The target is a DUF2283 domain-containing protein from Bacillaceae.

Target sequence: MIKRIEFNKEVKIGYIQVIKEIKAGMVHETDELKVNPYINLDLDKDNRIIGLEIFRDEANALKNASSKDNFYLKRDNMYSLRLNDNEVASRYSYLGLEFCFSEENHRGFIGFDILDISKYPEKTL

Starting nanobody, numbered sequentially along the chain: EVQLVESGGGLVQAGGSLRLSCVASGIDYVSVIMAWYRQPPGNERDWVATILHKHKDYADSVKGRFTVSRDNAKNTLYLQMNSLEPEDTATYYCWDIYLEIWGQGTLVTVSS

Folding the sequences together gives this model.
């Protein structure tokens, strides 16, 4: 079974597949999220965020997450992932996603919203 | 059938080097989180290193001596082991955290 969210407690590392399938060679570049150095962005050749590498204390947000058929909460023209019920205190938009954090300093990762559905077609989610 | 196959183990003198490989076959997607573990004779399996696409992390006992890397086009994970010590003697396993499978292991023996 292919899991959309992976977490390894021993080494405090996690991964989120933003798109449902990442094939060999799809990751073209990996960048650091400007506002949070504990989150890296796996980018395809078209600058889509297809995966998230999450480290240290930020990775703890993933420990109780699981892959399911309804991975995203769908609303009209938006998809949302929330890893917990914490209130959003800060946001950061990049490459069609809006990252959500429970602290004003872009820490306490809670999830993200996919706002640019043309860049992220529903069939890939 | 999905398989992980380790190779590159052998007998080496202390201070020497070895490069281990782990080839993944039978899968049509890229493993994202891969790791090396080792099992010293008569002991439990210990974590050695983890690699995502960019991020790498190492057990304290191997930092500065071991380097993990990967070639996604070949679905291959590498472990470069330098400045080997007798305490590094173990069977080395690669592990795909995503599929939760282990390879068969490759034996590394470091003589004093």
């Amino acid at each position: 079974m292919i899991k959309r969210i992976e977490f390894n407690k021993e080494v405090k590392i996690g991964y989120i597949q933003v798109i449902k399938e990442i094939k060999a060679g799809m990751v073209h570049e990996t960048d650091e999220l400007k506002v949070n150095p504990y989150i890296n962005l796996d980018l395809d050749k078209d600058n889509r965020i297809i995966g998230l590498e999450i480290f240290r204390d930020e990775a703890n947000a993933l420990k109780n997450a699981s892959s399911k058929d309804n991975f995203y909460l769908k609303r009209d023209n938006m998809y949302s992932l929330r890893l917990n019920d914490n209130e959003v205190a800060s946001r950061y938009s990049y490459l069609g996603l809006e990252f959500c954090f429970s602290e004003e300093n872009h820490r306490g990762f809670i999830g993200f919203d996919i706002l640019d559905i043309s860049k992220y077609p529903e069939k890939t989610l | 059938e999905v398989q992980l196959v380790e190779s590159g183990g052998g007998l080496v003198q202390a201070g020497g080097s070895l490069r281990l490989s782990c080839v993944a076959s039978g899968i049509d997607y890229v493993s994202v989180i891969m790791a090396w573990y080792r099992q010293p004779p008569g002991n439990e399996r210990d974590w050695v290193a983890t690699i995502l696409h960019k991020h790498k992390d190492y057990a304290d006992s191997v930092k500065g001596r071991f380097t993990v890397s990967r070639d996604n086009a070949k679905n291959t994970l590498y472990l470069q082991m330098n400045s080997l010590e007798p305490e590094d003697t173990a069977t080395y396993y690669c592990w795909d955290i995503y599929l939760e499978i282990w390879g068969q292991g490759t034996l590394v023996t470091v003589s004093s």

All structures and binding effects described here are computed predictions, and none is an experimental measurement.

## Step 1: position 97

Q: What happens with threonine in place of Ile97, in the binder's CDR3?

A: The predicted effect is strongly positive. Isoleucine only grazes the target's Glu6 and Asn8, whereas threonine packs against Asn8 and hydrogen-bonds to it. The backbone of binder residues 32 and 33 gains hydrogen bonds to Glu6, though His53 loses its backbone bond to target Glu53. A smaller side chain may let the binder settle closer to this strand. This design becomes the template, the running best on which further substitutions are made.

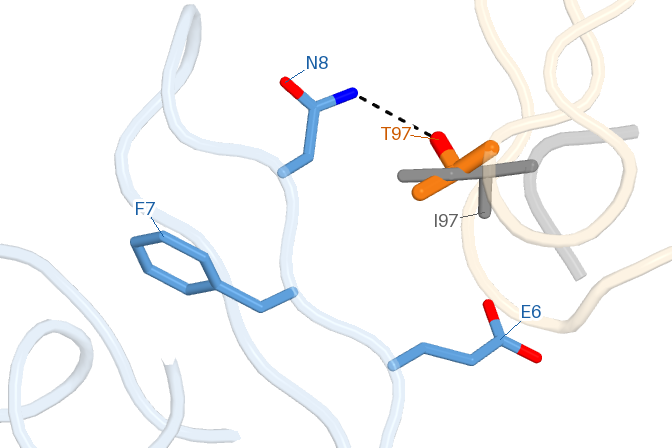
Threonine in place of Ile97 near target Glu6, Phe7 and Asn8, with the old side chain gray, the new one orange and the target's residues blue. Here and below, any dashes link polar atoms that lie close in one sampled model; some don't hold up in repeat predictions, and the text doesn't count them.

## Step 2: positions 32 and 98

Q: What about alanine in place of Val32 in CDR1, with arginine in place of Tyr98 in CDR3?

A: Predicted binding is about the same, so the template stays. Alanine keeps valine's contacts with target Glu6 and Tyr15. Arginine gives up tyrosine's contacts with target Met1 and Ile2, but forms a salt bridge with Glu6 and a hydrogen bond to Gln17. These trades may cancel.

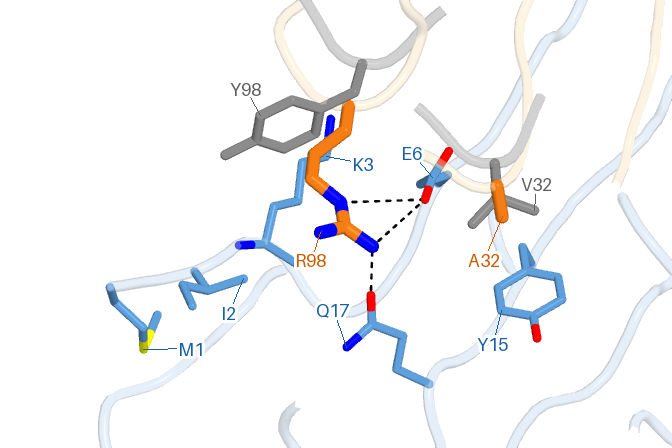
Alanine in place of Val32 and arginine in place of Tyr98, with target Lys3, Glu6, Tyr15 and Gln17.

## Step 3: positions 31, 33 and 52

Q: How does the binder fare with phenylalanine in place of Ser31, leucine in place of Ile33 and, in CDR2, arginine in place of Leu52?

A: It is expected to be a much weaker binder and is set aside. No reliable bound arrangement emerges, so the new contacts are unknown. Ile33 and Leu52 both pack against target Ile13 in the template. Reshaping one and charging the other could disrupt that hydrophobic patch, but no single substitution can be blamed.

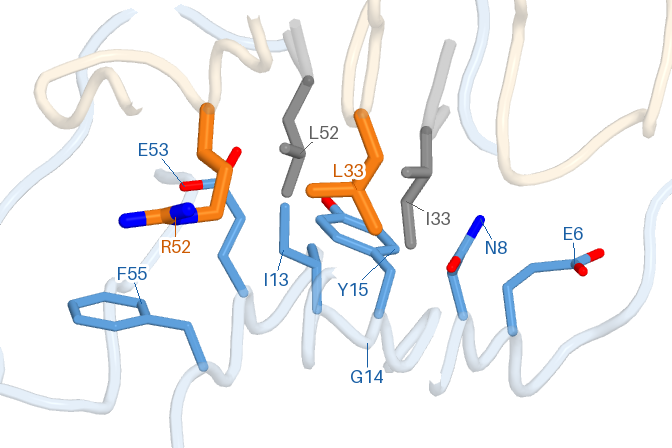
Leucine in place of Ile33 and arginine in place of Leu52, with target Glu6, Ile13, Tyr15 and Glu53.

## Step 4: position 55

Q: What does arginine in place of His55 do in CDR2?

A: The predicted effect is neutral, and the template is unchanged. Both side chains lie against target Phe55. Arginine also reaches Glu53, but the added packing brings no evident benefit.

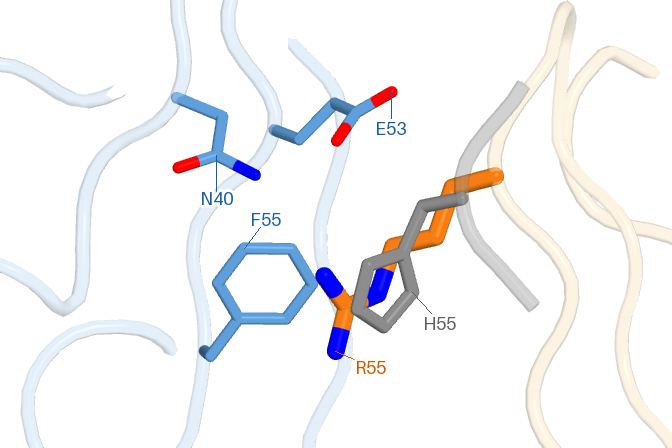
Arginine in place of His55, with target Asn40, Glu53 and Phe55.

## Step 5: position 53

Q: And glutamine in place of His53, in the same loop?

A: This is predicted to impair binding and is dropped. Histidine packs against target Tyr15 and hydrogen-bonds to it. Glutamine loses Tyr15, keeps Val27 and picks up Asp42 and Glu53. The backbone bonds from binder residues 32 and 33 to target Glu6 also disappear, suggesting that the cost lies in a wider shift of the interface.

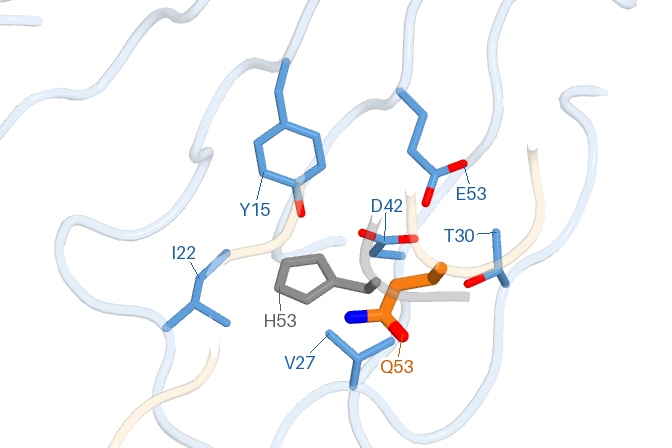
Glutamine in place of His53, with target Tyr15, Val27, Asp42 and Glu53.

## Step 6: position 33

Q: What follows from serine in place of Ile33 in CDR1?

A: The result is a predicted loss, so isoleucine stays. It packs against target Glu6, Ile13, Gly14 and Tyr15, while serine merely brushes Glu6, and the loop's backbone bonds to Glu6 vanish. A small polar group probably cannot fill this largely hydrophobic site.

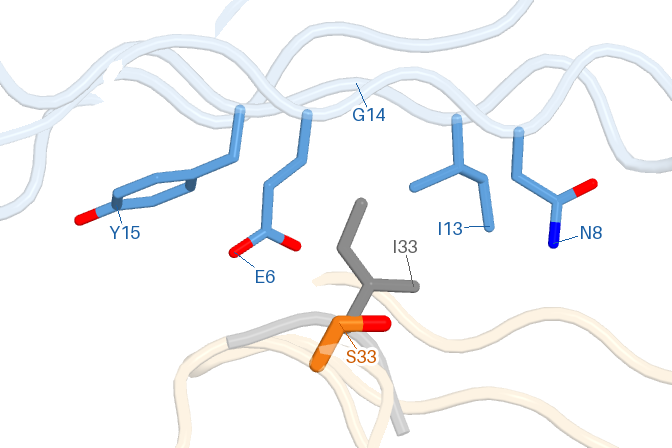
Serine in place of Ile33, with target Glu6, Ile13, Gly14 and Tyr15.

## Step 7: positions 57 and 98

Q: What comes of tyrosine in place of Asp57 in CDR2, with arginine in place of Tyr98?

A: The pair is predicted to improve binding, and both enter the template. Aspartate has no lasting contact here, whereas tyrosine covers target Val11 and Ile13, nonpolar side chains that suit a ring. Arg98 packs against target Lys3 and Glu6, without tyrosine's reach to Met1 and Ile2. Binder Trp47 and Thr50 also gain contacts with target Glu10 and Asn8, respectively. This step cannot divide the credit between the substitutions.

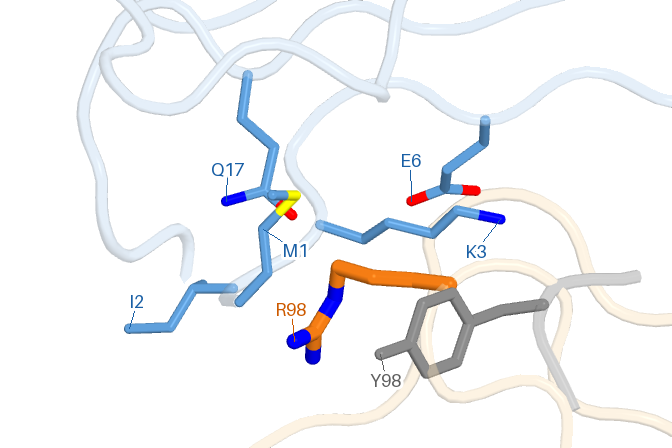
Arginine in place of Tyr98, with target Met1, Ile2, Lys3 and Glu6.

## Step 8: positions 32, 53 and 57

Q: What if we combine tyrosine in place of Val32, glutamine in place of His53 and valine in place of Tyr57?

A: The predicted effect is negative, and none is kept. Tyr32 reaches target Gln17 and Ile22 but loses the backbone bond to Glu6, as does binder Ile33. Gln53 lacks histidine's hydrogen bond to target Asp42, and Val57 touches Val11 but no longer Ile13. Any of these losses could contribute.

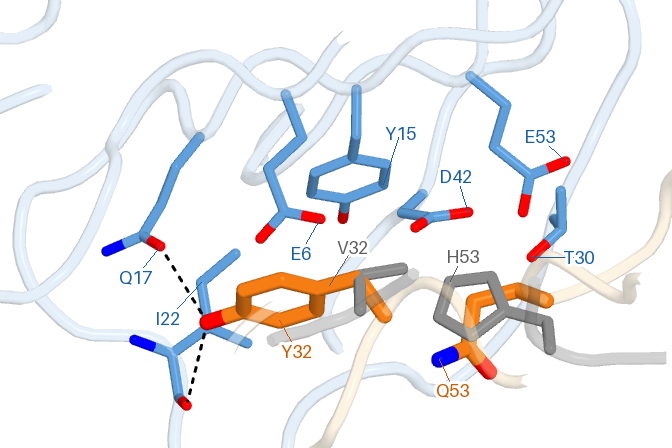
Tyrosine in place of Val32 and glutamine in place of His53, with target Tyr15, Gln17, Ile22, Asp42 and Glu53.

## Step 9: position 97

Q: How does alanine in place of Thr97 compare?

A: It is expected to be a stronger binder and becomes the template. Threonine packs on target Glu6, while alanine only skims Glu6 and Phe7. The new contacts arise in the binder's framework: Tyr37 hydrogen-bonds to target Asn8 and packs on Glu10, and Trp95 meets Asn8. The progression from isoleucine to threonine to alanine suggests that leaving room matters more here than offering a hydroxyl.

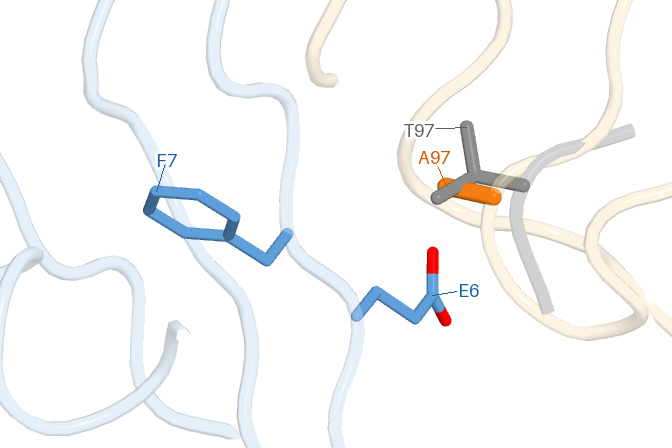
Alanine in place of Thr97, with target Glu6 and Phe7.

## Step 10: position 98

Q: What happens on returning to tyrosine in place of Arg98?

A: A loss is predicted, so arginine remains. Arginine hydrogen-bonds to the backbone of target Lys3 and packs on Lys3 and Glu6; tyrosine retains only the Lys3 packing. A flexible, positive side chain plausibly fits better beside acidic Glu6, at least in this template.

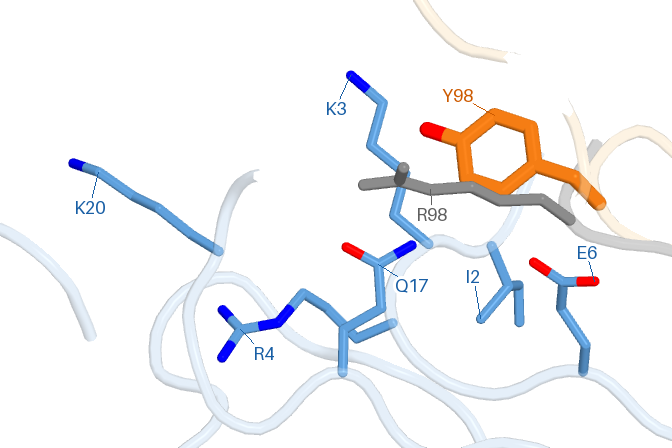
Tyrosine in place of Arg98, with target Lys3, Arg4 and Glu6.

## Step 11: positions 29, 32 and 55

Q: What is the effect of glycine in place of Tyr29 and phenylalanine in place of Val32, both in CDR1, with arginine in place of His55?

A: Together they give a predicted gain, and all three join the template. Position 29 has no persistent contact before or after. Phe32 preserves the backbone bond to target Glu6 and extends valine's packing from Tyr15 to Gln17, Ile22 and Val27. Arg55 turns a hydrogen bond with target Glu53 into a salt bridge, and binder Val30 gains a backbone bond to Gln17. The ring's wider coverage is a plausible cause, though this step does not isolate it.

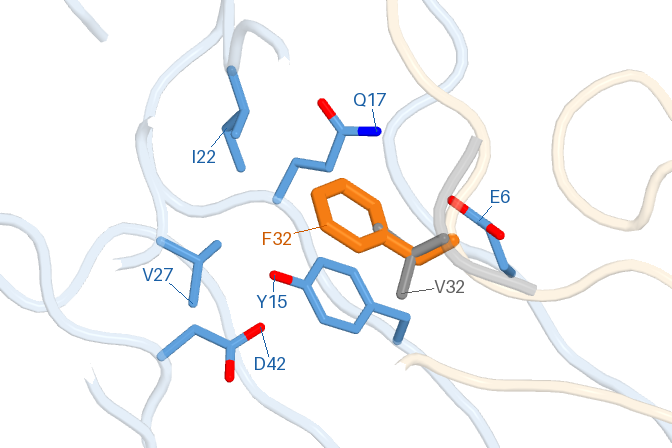
Phenylalanine in place of Val32, with target Tyr15, Gln17, Ile22 and Val27.

## Step 12: positions 32, 97 and 99

Q: What about tyrosine in place of Phe32, with proline in place of Ala97 and serine in place of Leu99 in CDR3?

A: The predicted effect is strongly negative, and the template stands. Tyr32 hydrogen-bonds to the backbone of target Ile22 but loses Val27. Proline touches Glu6 as alanine now does, and serine loses leucine's faint contact with Lys3. Binder Val30 lets go of target Gln17 and Lys23, and Tyr37 loses its bond to Asn8. Proline may distort CDR3, but the substitutions cannot be judged separately.

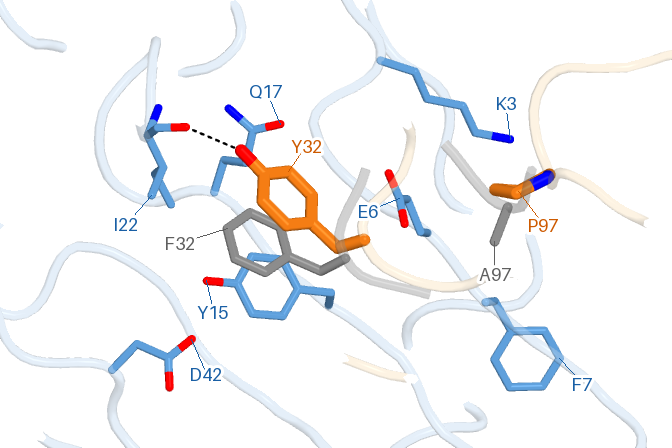
Tyrosine in place of Phe32 and proline in place of Ala97, with target Glu6, Tyr15, Gln17 and Ile22.

## Step 13: position 57

Q: What does tryptophan in place of Tyr57 do?

A: Little change is predicted, and tyrosine is retained. Both rings pack against target Val11 and Ile13, so tyrosine may already cover the useful surface.

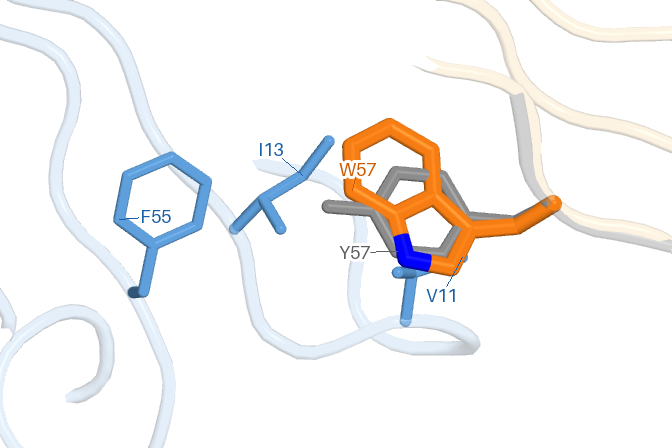
Tryptophan in place of Tyr57, with target Val11, Ile13 and Phe55.

## Step 14: position 53

Q: How does glutamine in place of His53 fare in the present template?

A: This time the predicted effect is neutral, and histidine stays. Histidine now hydrogen-bonds to target Asp42 and Glu53, and glutamine's amide does the same. The contrast with step 5 suggests that a substitution's cost depends on the interface around it.

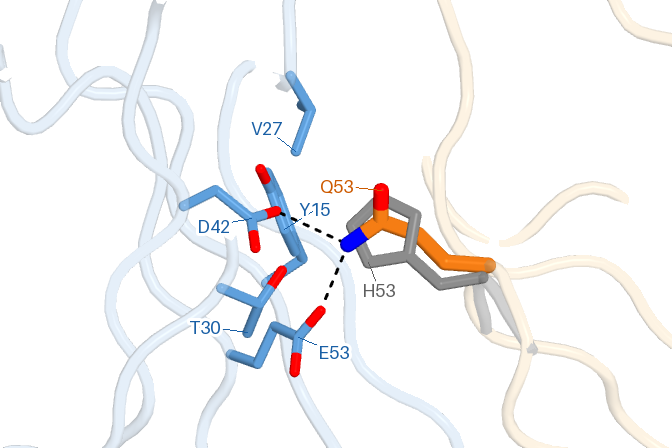
Glutamine in place of His53, with target Tyr15, Asp42 and Glu53.

## Step 15: position 31

Q: What results from tyrosine in place of Ser31 in CDR1?

A: It is predicted to impair binding and is not adopted. Neither residue does more than graze target Glu6, so direct contacts do not explain the result. Neighbouring Val30 and Phe32 both lose contact with target Gln17, hinting that the bulky ring displaces the loop.

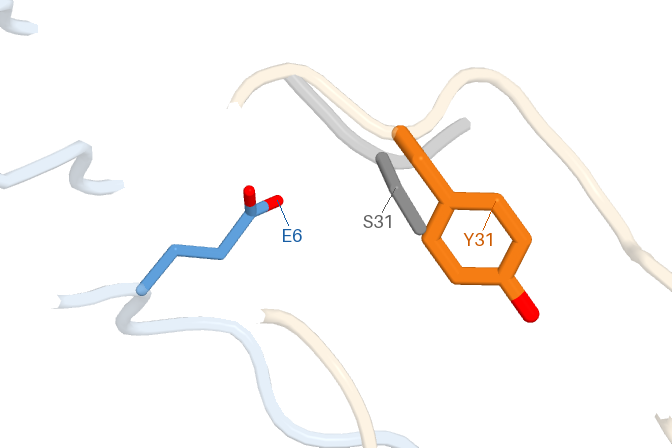
Tyrosine in place of Ser31, with target Glu6.

## Step 16: positions 33, 35 and 57

Q: What if CDR1 takes tyrosine in place of Ile33 and threonine in place of Ala35, while CDR2 takes leucine in place of Tyr57?

A: A large loss is predicted, leaving the template as it is. Tyr33 loses isoleucine's packing on target Gly14 and Tyr15 and its backbone bond to Glu6. Thr35 lacks alanine's slight touch on Asn8, and Leu57 keeps Ile13 but not Val11. Binder Val30 and Phe32 lose backbone bonds too, so CDR1 seems unseated, although the cause is not isolated.

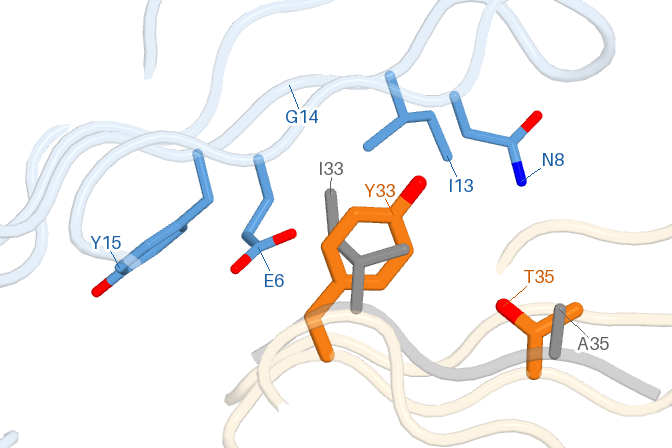
Tyrosine in place of Ile33 and threonine in place of Ala35, with target Glu6, Asn8, Ile13 and Tyr15.

## Step 17: position 32

Q: What does tyrosine in place of Phe32 do by itself?

A: The variant is expected to be a weaker binder, so phenylalanine stays. Tyrosine keeps target Glu6 and Tyr15 but loses Gln17, Ile22 and Val27. It also misses Val27 in steps 8 and 12, which suggests that its hydroxyl is poorly suited to this nonpolar corner.

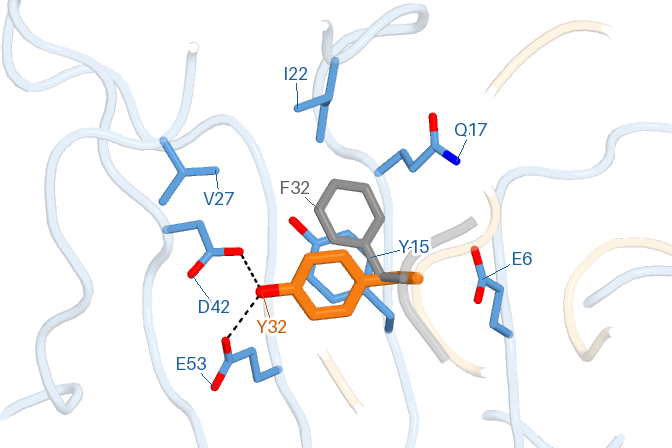
Tyrosine in place of Phe32, with target Tyr15, Gln17, Ile22 and Val27.

## Step 18: positions 30, 31 and 97

Q: What comes of glutamate in place of Val30, tyrosine in place of Ser31 and lysine in place of Ala97?

A: The combination is predicted to impair binding severely and is discarded. Its position on the target is too uncertain to assign contacts. In the template, Val30 meets target Gln17 and Lys23, and Ala97 sits against Glu6. Tyr31 is already unfavorable alone, and lysine may crowd position 97 despite the nearby negative charge.

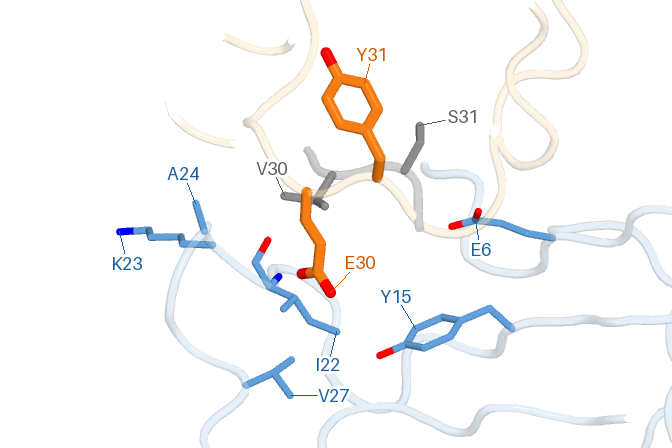
Glutamate in place of Val30 and tyrosine in place of Ser31, overlaid on the template's pose, with target Glu6, Ile22, Lys23 and Ala24.

## Step 19: position 30

Q: And isoleucine in place of Val30?

A: Predicted binding is essentially unchanged, and valine is kept. Isoleucine retains the backbone bond to target Gln17, adds one to Ile22 and packs on Ala24 rather than Lys23. Binder Phe32 loses target Gln17 and Leu52 trades Tyr15 for Phe55, perhaps offsetting the new bond.

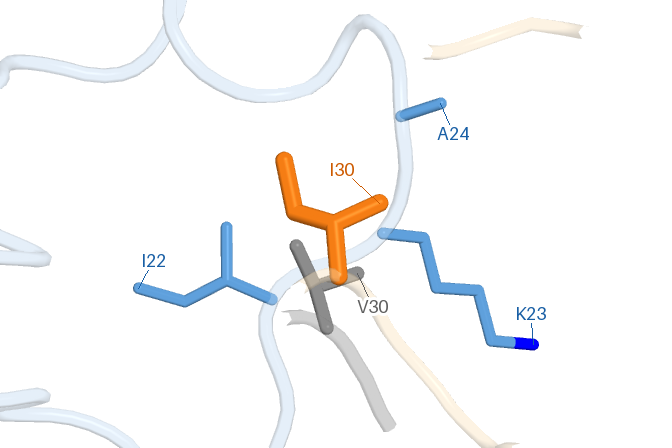
Isoleucine in place of Val30, with target Ile22, Lys23 and Ala24.

## What the target wants

The best design is the template from step 11, carrying Gly29, Phe32, Arg55, Tyr57, Ala97 and Arg98. It is expected to be a much stronger binder than the start, and its interface is modelled with confidence.

Final sequence: EVQLVESGGGLVQAGGSLRLSCVASGIDGVSFIMAWYRQPPGNERDWVATILHKRKYYADSVKGRFTVSRDNAKNTLYLQMNSLEPEDTATYYCWDARLEIWGQGTLVTVSS

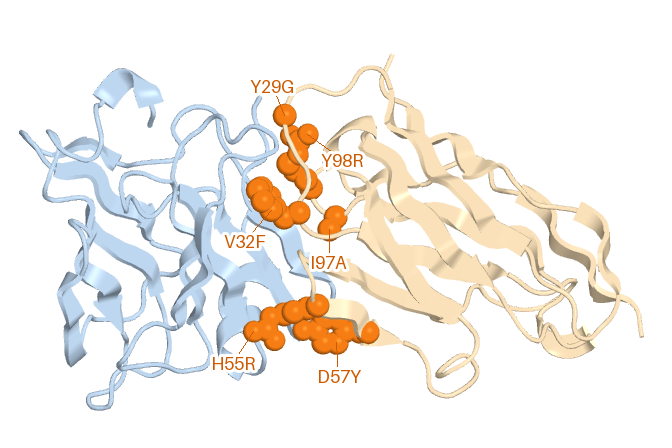
The whole final complex, with the target pale blue, the binder pale orange and the side chains that differ from the start as orange spheres.

The predictions favor a hydrophobic CDR1 whose backbone bonds to target Glu6 and Gln17. Binder Ile33 lies over target Ile13, Gly14 and Tyr15, Phe32 reaches Ile22 and Val27, and position 30 accepts valine or isoleucine. In CDR2, Leu52 adds to the packing, and tyrosine or tryptophan at 57 covers target Val11 and Ile13.

Around this core they favor polar partners: histidine or glutamine at binder position 53 for target Asp42 and Glu53, and arginine at 98 beside Lys3 and Glu6. Arg55 pairs with target Glu53, though it shows no advantage alone. A small residue at 97 appears to let binder Tyr37 join Trp47 and Thr50 along the target's stretch from Asn8 to Val11.

The predictions argue against serine at binder position 33, tyrosine at 31 or 32, and bulk at 97. Proline or lysine at 97, tyrosine at 33 and arginine at 52 appear only in unfavorable combinations, so their individual effects remain uncertain.